# Side-chain replacements in a minibinder against bacterial single-stranded DNA-binding protein

Target, bacterial single-stranded DNA-binding protein: MTLNRMTAIGNLGSDPEMRYTPNGNPVTTFSVAVNRTYNTQDGERHEETEWFRVVAWNQLAERCNQYLSKGQKVYVDGRLRTDRWEGRDGTPRTTIEIVAQNVVFMSRPGEGGGTPREEDYPGEAFGGGGAEDDLPF

Starting minibinder: SRRARRAYYLRQTRLYAQQERLLTQIIALAERNVAESGSAEAREDLELLRYNRRKARRNRLYYRRFYRALQ

Predicted starting complex, target first:
């Protein structure tokens, strides 16, 4: 059994960038800052920030490019990938990436998106607790 | 067309159902993090995750109603 899984919650460091491969497949990249606060043994507060590059493909790439922007909070999970390459000066370089499987846009109340509008189905039937999924999927 | 609209509503229903299930798993992890750290930031993140799960549930039910209405 093997396992390669990485999860993170953090904030985007920059707007996502979407590109297309020669075959026309969309790919979106962005960075995520993950902060960690802890106390040292003598009680001093210490803060660390880890940066992760995220790569999203296809429909996920399009959604990330459409809905994410710098500073937004996101949950990401996927697999870790190491990309090794040579810099212009001949120096070996390593990029560590999360190849995203799932991304959750952690929108705050009032940020819009996904909320029903005036043309939506009215009334409380929308939130009924007995509406268990019996859909064919 | 009616068939195309119905297929769109089913696809949206499935999307939000998957998000709702994923958020349930993430919330369980976040609850453990709150129990271990007790930090205000951890509690705010947990509440944000719960908010987003409620939103996913609302959207799932919304699109499911339209899907069923077009049978």

All structures and outcomes described here were predicted by computation and judged at the modelled interface, not measured.

## Trial 1: A17->M

The replacement A17->M, in helix 1 of the binder, was predicted to be neutral. Alanine had made no steady contact, whereas the longer methionine reached target P136. The binder also shifted, bringing its R64 and Y67 against target F137. This extra packing brought no clear advantage, so the starting design remained the template, the best design so far.

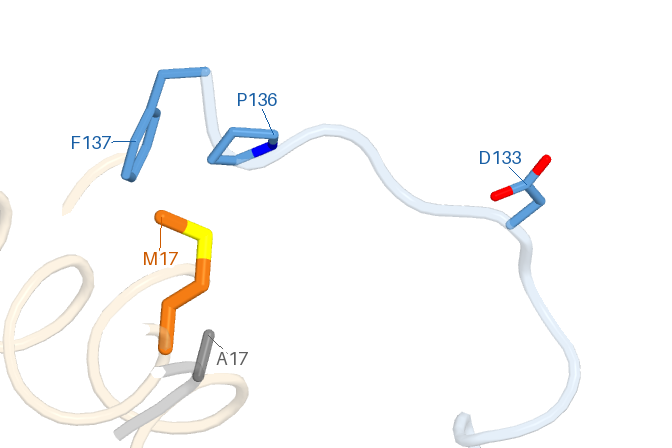
A17->M near target D133, P136 and F137, with the old side chain gray, the new one orange and target residues blue. Only one of the repeated predictions is pictured each time, with dashes for its possible hydrogen bonds; the text follows the consensus of the predictions, so the two can differ.

## Trial 2: R14->W + D45->Y + N59->W

The calculation disfavored R14->W + D45->Y + N59->W. In the template, R14 had no steady partner, D45 grazed target K73, and N59 hydrogen-bonded to the backbone of target G114. With bulky aromatics replacing these polar residues, the binder could not be placed reliably, and no single replacement could be blamed.

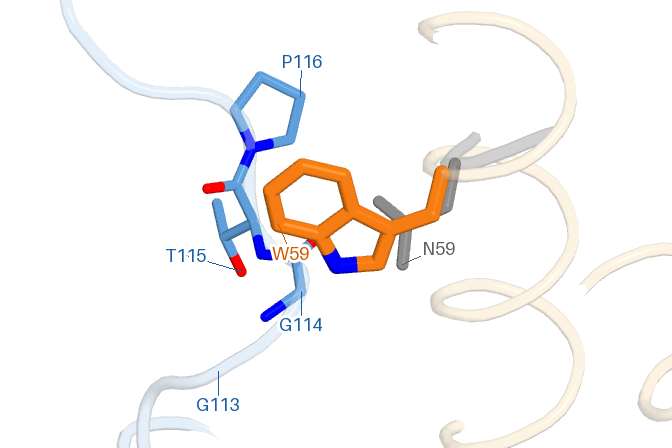
N59->W, with the variant superposed on the template's pose, beside target G113 to P116.

## Trial 3: L22->H + L23->I + Y51->F

L22->H + L23->I + Y51->F was neither favored nor disfavored. Binder H22 kept leucine's contacts with target Y75 and N102 and added a hydrogen bond to target D77. Binder I23 still met target V104, and F51 still lay along target S107, R108 and P109, suggesting that the tyrosine hydroxyl was dispensable. As the pose shifted, binder K55 lost its hydrogen bond to target S107. The template was unchanged.

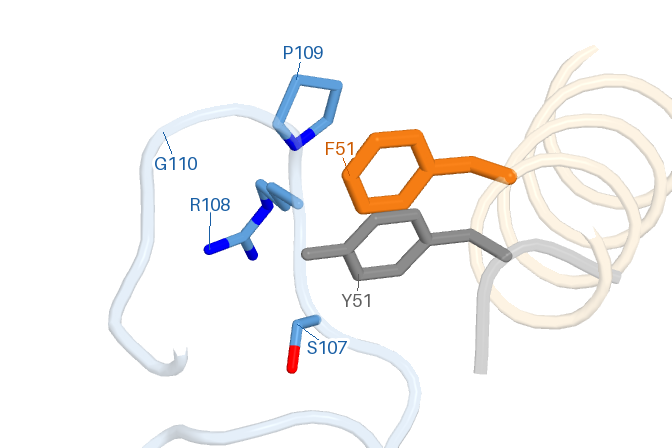
Y51->F beside target S107, R108, P109 and G110.

## Trial 4: A17->M + N52->R + R65->E

A17->M + N52->R + R65->E was predicted to be deleterious, and no dependable complex emerged. Of these binder positions, only N52 had engaged the target, resting against its M106 and hydrogen-bonding to its S107 backbone. Since A17->M alone had been neutral, the loss of this short amide was a plausible cause, although the charge reversal at 65 could not be excluded.

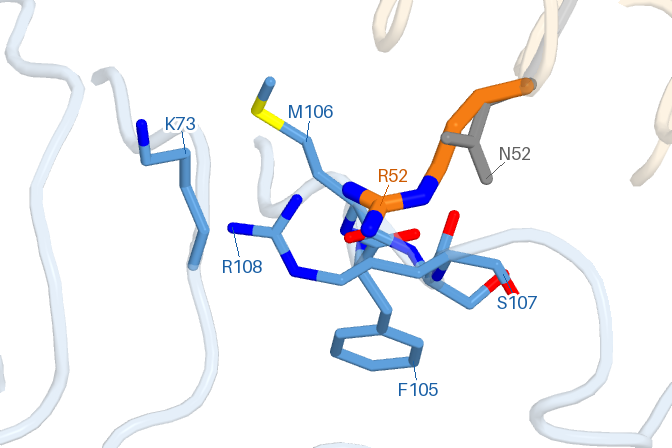
N52->R, with the variant overlaid on the template's pose, near target K73 and F105 to R108.

## Trial 5: D45->I

On its own, D45->I in helix 2 was disfavored by the calculation. The aspartate had made only glancing contact with target K73, yet with isoleucine the binder's placement became uncertain. A negative charge near that lysine may have helped orient the helix, an inference also consistent with trial 2, where tyrosine removed the same charge.

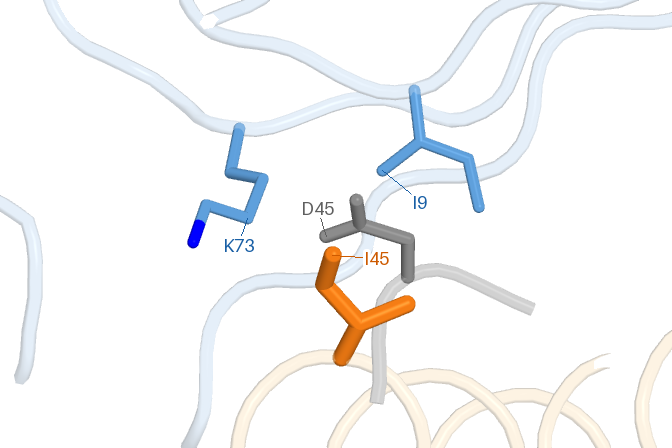
D45->I with target I9 and K73.

## Trial 6: Q12->N + F66->R + R68->V

The prediction for Q12->N + F66->R + R68->V was neutral, and the template was retained. Binder positions 66 and 68 had no steady contacts before or after, while N12 just brushed target R63. A shift in pose set binder A4 against target Y121, without evident benefit.

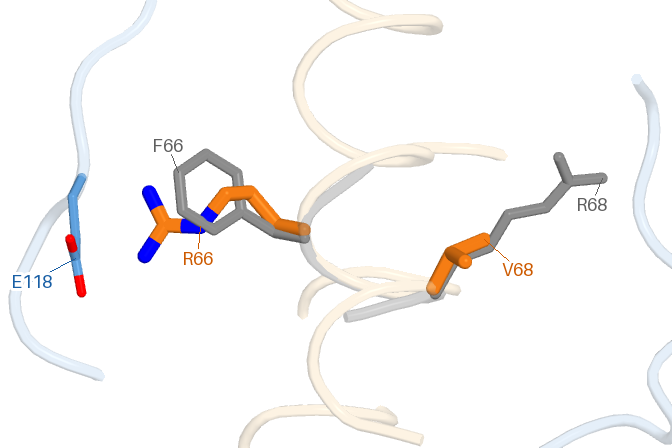
F66->R + R68->V near target E118, with the old binder superposed on the new pose.

## Trial 7: R14->L + L48->R + R64->M

R14->L + L48->R + R64->M was predicted to be deleterious. Neither binder arginine had a steady partner, but L48 had nestled among target K73, M106 and R108. An arginine there would bring positive charge between basic side chains, which might explain why the variant could not be positioned with confidence. The accompanying replacements left that attribution tentative.

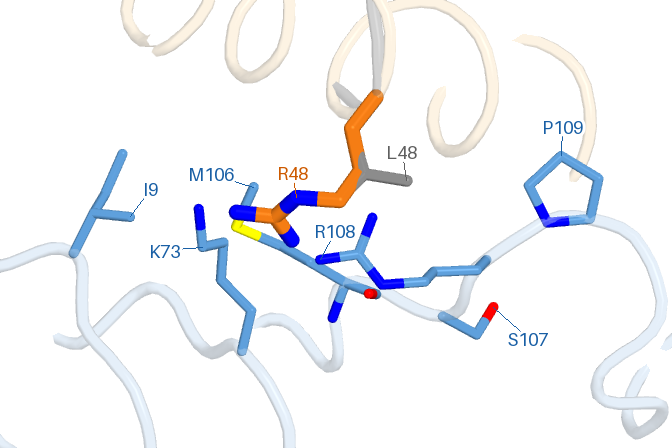
L48->R, with the variant placed in the template's pose, among target I9, K73 and M106 to P109.

## Trial 8: R65->Y

The calculation was indifferent to R65->Y. Where arginine had made no lasting contact, the tyrosine ring lay against target Y121 and P122. The pose moved, so that binder L15 met target R63 and binder N59 touched and hydrogen-bonded to target T115. Aromatic rings often pair well with proline, but these contacts gave no net gain, and the replacement was not kept.

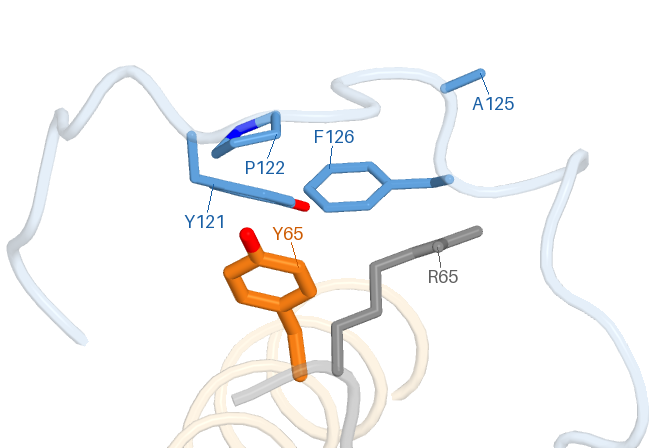
R65->Y with target Y121, P122, A125 and F126.

## Trial 9: L48->H

The single replacement L48->H was disfavored, and the variant had no reliable bound arrangement. Leucine had offered a nonpolar surface to target M106 and the long side chains of target K73 and R108, whereas histidine is flatter and more polar. Together with the arginine of trial 7, this suggested that the site preferred an aliphatic residue.

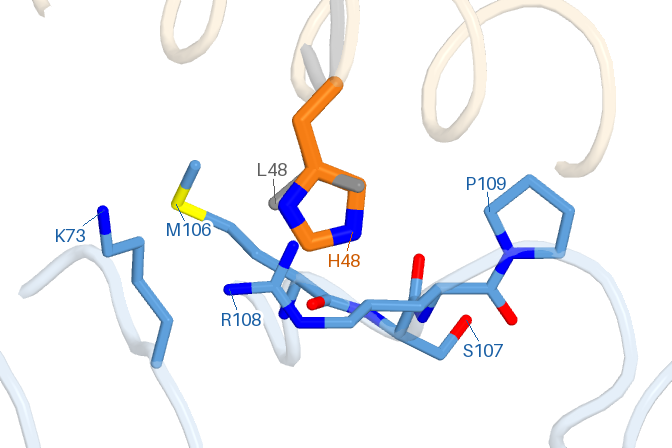
L48->H, with the variant superposed on the template's pose, beside target K73 and M106 to P109.

## Trial 10: N59->D

N59->D was predicted to be neutral and was not carried forward. The hydrogen bond to the backbone of target G114 disappeared, and the aspartate only skimmed target T115. In the shifted pose, binder L15 reached target R63. The original hydrogen bond therefore appeared to be worth little, or to be easily offset.

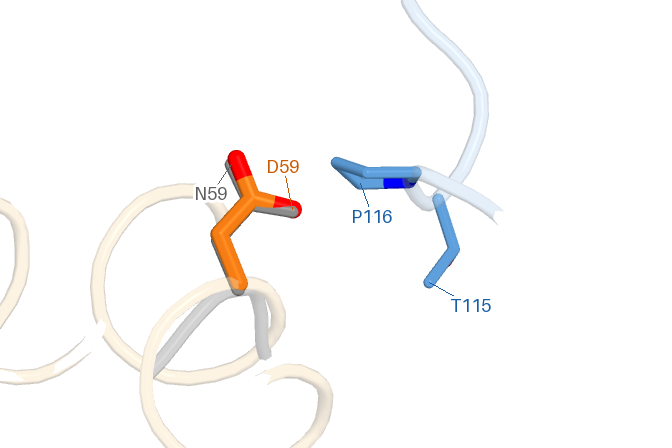
N59->D near target T115 and P116, with the old binder overlaid on the new pose.

## Trial 11: R14->H + Y62->F + R64->M

R14->H + Y62->F + R64->M left the prediction essentially unchanged, despite some movement of the binder. Phenylalanine rested on target P116 as tyrosine had, so this contact apparently needed no hydroxyl. Binder positions 14 and 64 still lacked steady partners, and the template stood.

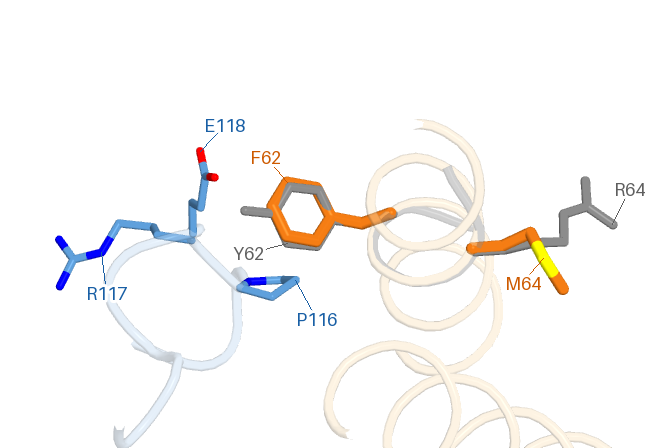
Y62->F + R64->M with target P116, R117 and E118, the old binder being superposed on the new pose.

## Trial 12: N59->A

The calculation favored N59->A, and this variant became the template. Alanine gave up the hydrogen bond to the backbone of target G114 and made no steady contact of its own. The pose changed, and binder Y62 also left target P116, so the contacts did not explain the gain. One possibility was that alanine, a better helix former than asparagine or aspartate, steadied helix 2.

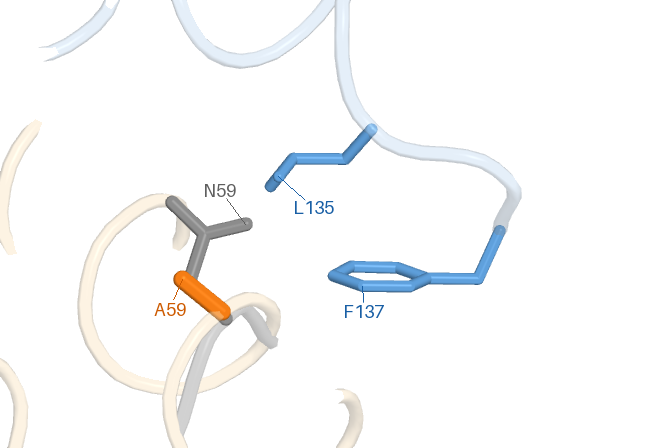
N59->A with target L135 and F137, the old binder being overlaid on the new pose.

## Trial 13: L15->G + Q19->Y + Y62->A

L15->G + Q19->Y + Y62->A was predicted to be strongly beneficial. None of these positions had held a steady contact in the template. Now binder Y19 lay against target V104 and F137, A62 sat on target P116, and G15 lightly touched target A131 and L135. The altered pose also brought binder D45 against target I9.

Tyrosine plausibly supplied a broad surface joining a target strand to the end of the target's tail, while the smaller residues at 15 and 62 may have let that tail approach. Their contributions were not separated, and all three joined A59 in the new template.

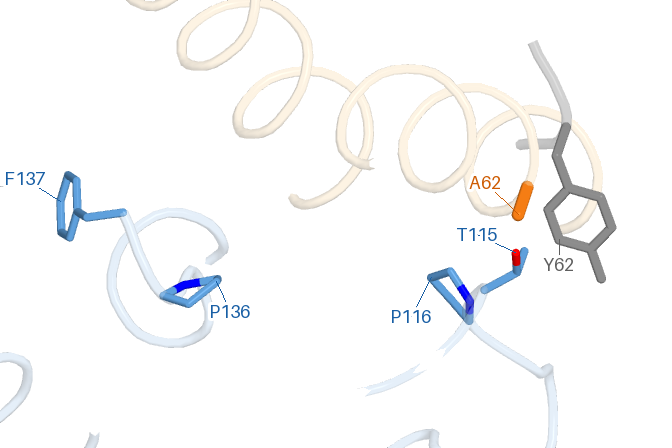
Y62->A with target T115, P116, P136 and F137.

## Trial 14: R5->V + I26->V + L49->F

R5->V + I26->V + L49->F was strongly disfavored by the calculation. Binder R5 had hydrogen-bonded to the backbone of target E118 and leaned on target Y121; valine did neither. Binder V26 kept target Y75 and added I9, while binder F49 kept target M106 and added K73.

In the shifted pose, binder Q12, L22 and L23 gained contacts with target F126, Y75 and M106, respectively, but binder D45 lost target I9. Either the loss of the arginine or crowding by phenylalanine near D45 could have outweighed the new packing, though no replacement was tested alone.

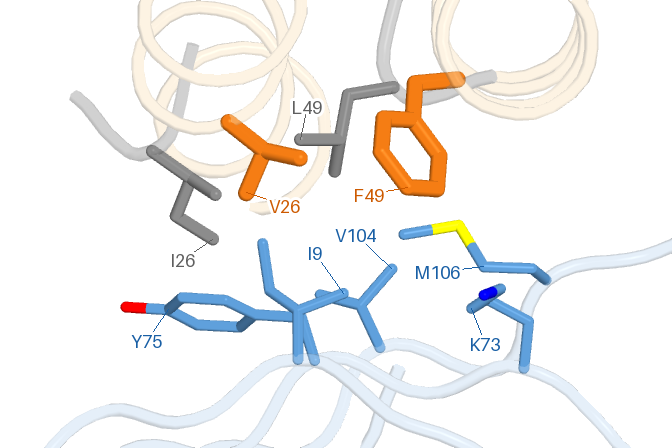
L49->F + I26->V among target I9, K73, Y75, V104 and M106.

## Trial 15: Q25->R

A neutral effect was predicted for Q25->R, so the template was kept. Neither glutamine nor arginine at this helix 1 position engaged the target steadily, which probably explained why the added charge mattered little.

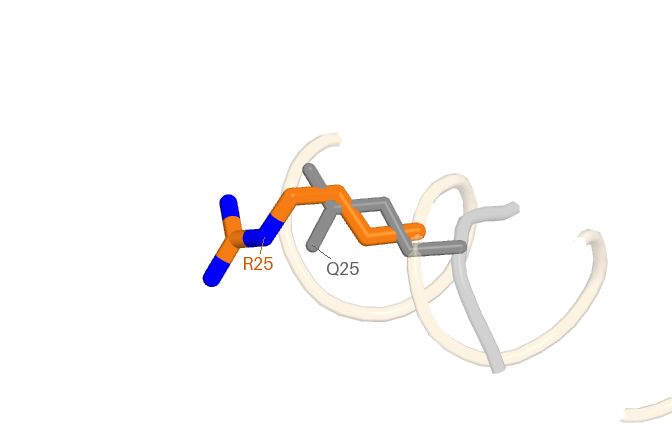
Q25->R, with no target residue near enough to be drawn.

## Trial 16: Y8->H + N52->F + K55->R

Y8->H + N52->F + K55->R was predicted to be severely deleterious. Binder Y8 had lain against target Y121 and P122 and hydrogen-bonded to target D134, and histidine retained none of this. Binder F52 spread over target V104, F105 and M106, but its ring could not replace asparagine's hydrogen bond to the target S107 backbone. Binder R55 rested against target E118, abandoning lysine's hydrogen bonds to the backbone of target E111 and G113.

The binder also moved: its D45 traded target I9 for M106, and its Y51 lost target R108. Exchanging directional hydrogen bonds for less specific packing probably hurt, but the cost could not be divided among the replacements.

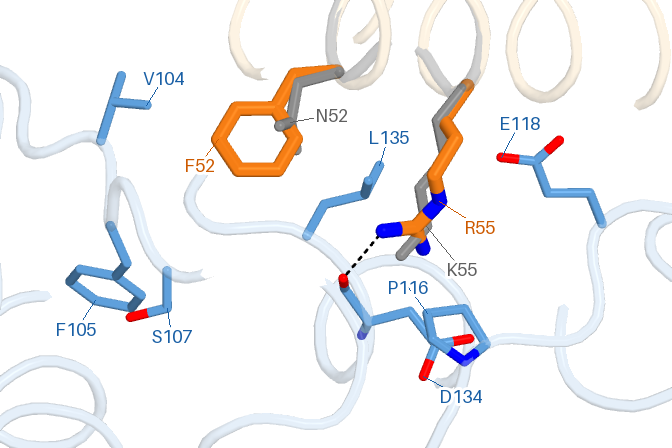
N52->F + K55->R near target V104, F105, S107 and E118, with the old binder superposed on the new pose.

## Trial 17: S1->Y

The calculation showed no preference for or against S1->Y, and serine was retained. Binder S1 had hydrogen-bonded to target E124 through both backbone and side chain, whereas tyrosine merely grazed it. Chain ends are often mobile and solvated, so these bonds may have contributed little.

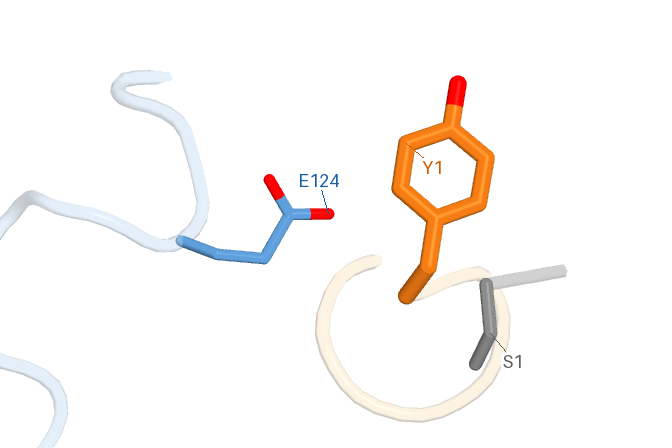
S1->Y beside target E124.

## The best design and what the target wants

The best design was the template from trial 13, carrying L15->G + Q19->Y + N59->A + Y62->A. It was strongly favored over the starting design, and its interface was predicted with confidence.

Final sequence: SRRARRAYYLRQTRGYAQYERLLTQIIALAERNVAESGSAEAREDLELLRYNRRKARRARLAYRRFYRALQ

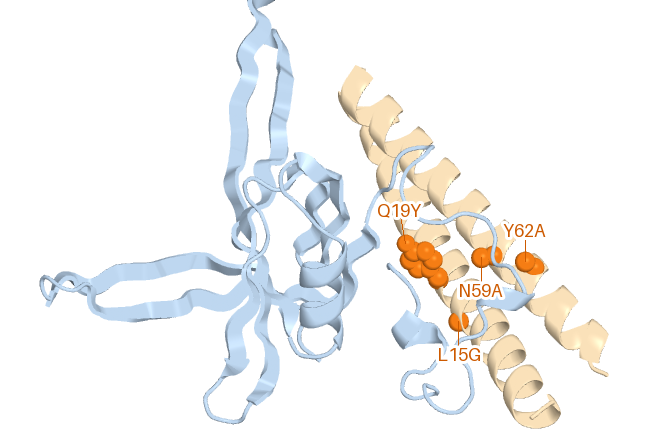
The whole final complex, with the target pale blue, the binder pale orange and side chains that differ from the start as orange spheres.

The predictions favored a largely nonpolar face against the target's strands and the adjoining loop. Binder L22, L23 and I26 covered target N102, V104 and Y75, while binder L48 and L49 met target M106. A ring at binder position 51 lay against target R108 and P109. Beside this patch, the preferred design kept specific polar groups: D45 in a salt bridge with target K73, and N52 and K55 hydrogen-bonded to the target's loop backbone.

The target's long tail provided the rest of the modelled interface. Binder R5 and Y9 hydrogen-bonded to the backbone of target E118, binder Y8 and Q12 to target D134, and binder Y19 bridged target V104 and F137. Binder A59, A62, Y63 and F66 gathered around target P116. Alanine at 59 was favored by itself, whereas small residues at 15 and 62 and an aromatic at 19 were favored as a set.

The predictions argued against histidine in place of L48 and isoleucine in place of D45. With less certainty, because the replacements came in groups, they also argued against positive charge at 48, bulky residues at 52, and removing the hydrogen bonds of R5, Y8 and K55. Extra packing at 17 or 65 earned nothing. Overall, they favored an aliphatic center, well-placed polar groups around it, and room for the target's tail.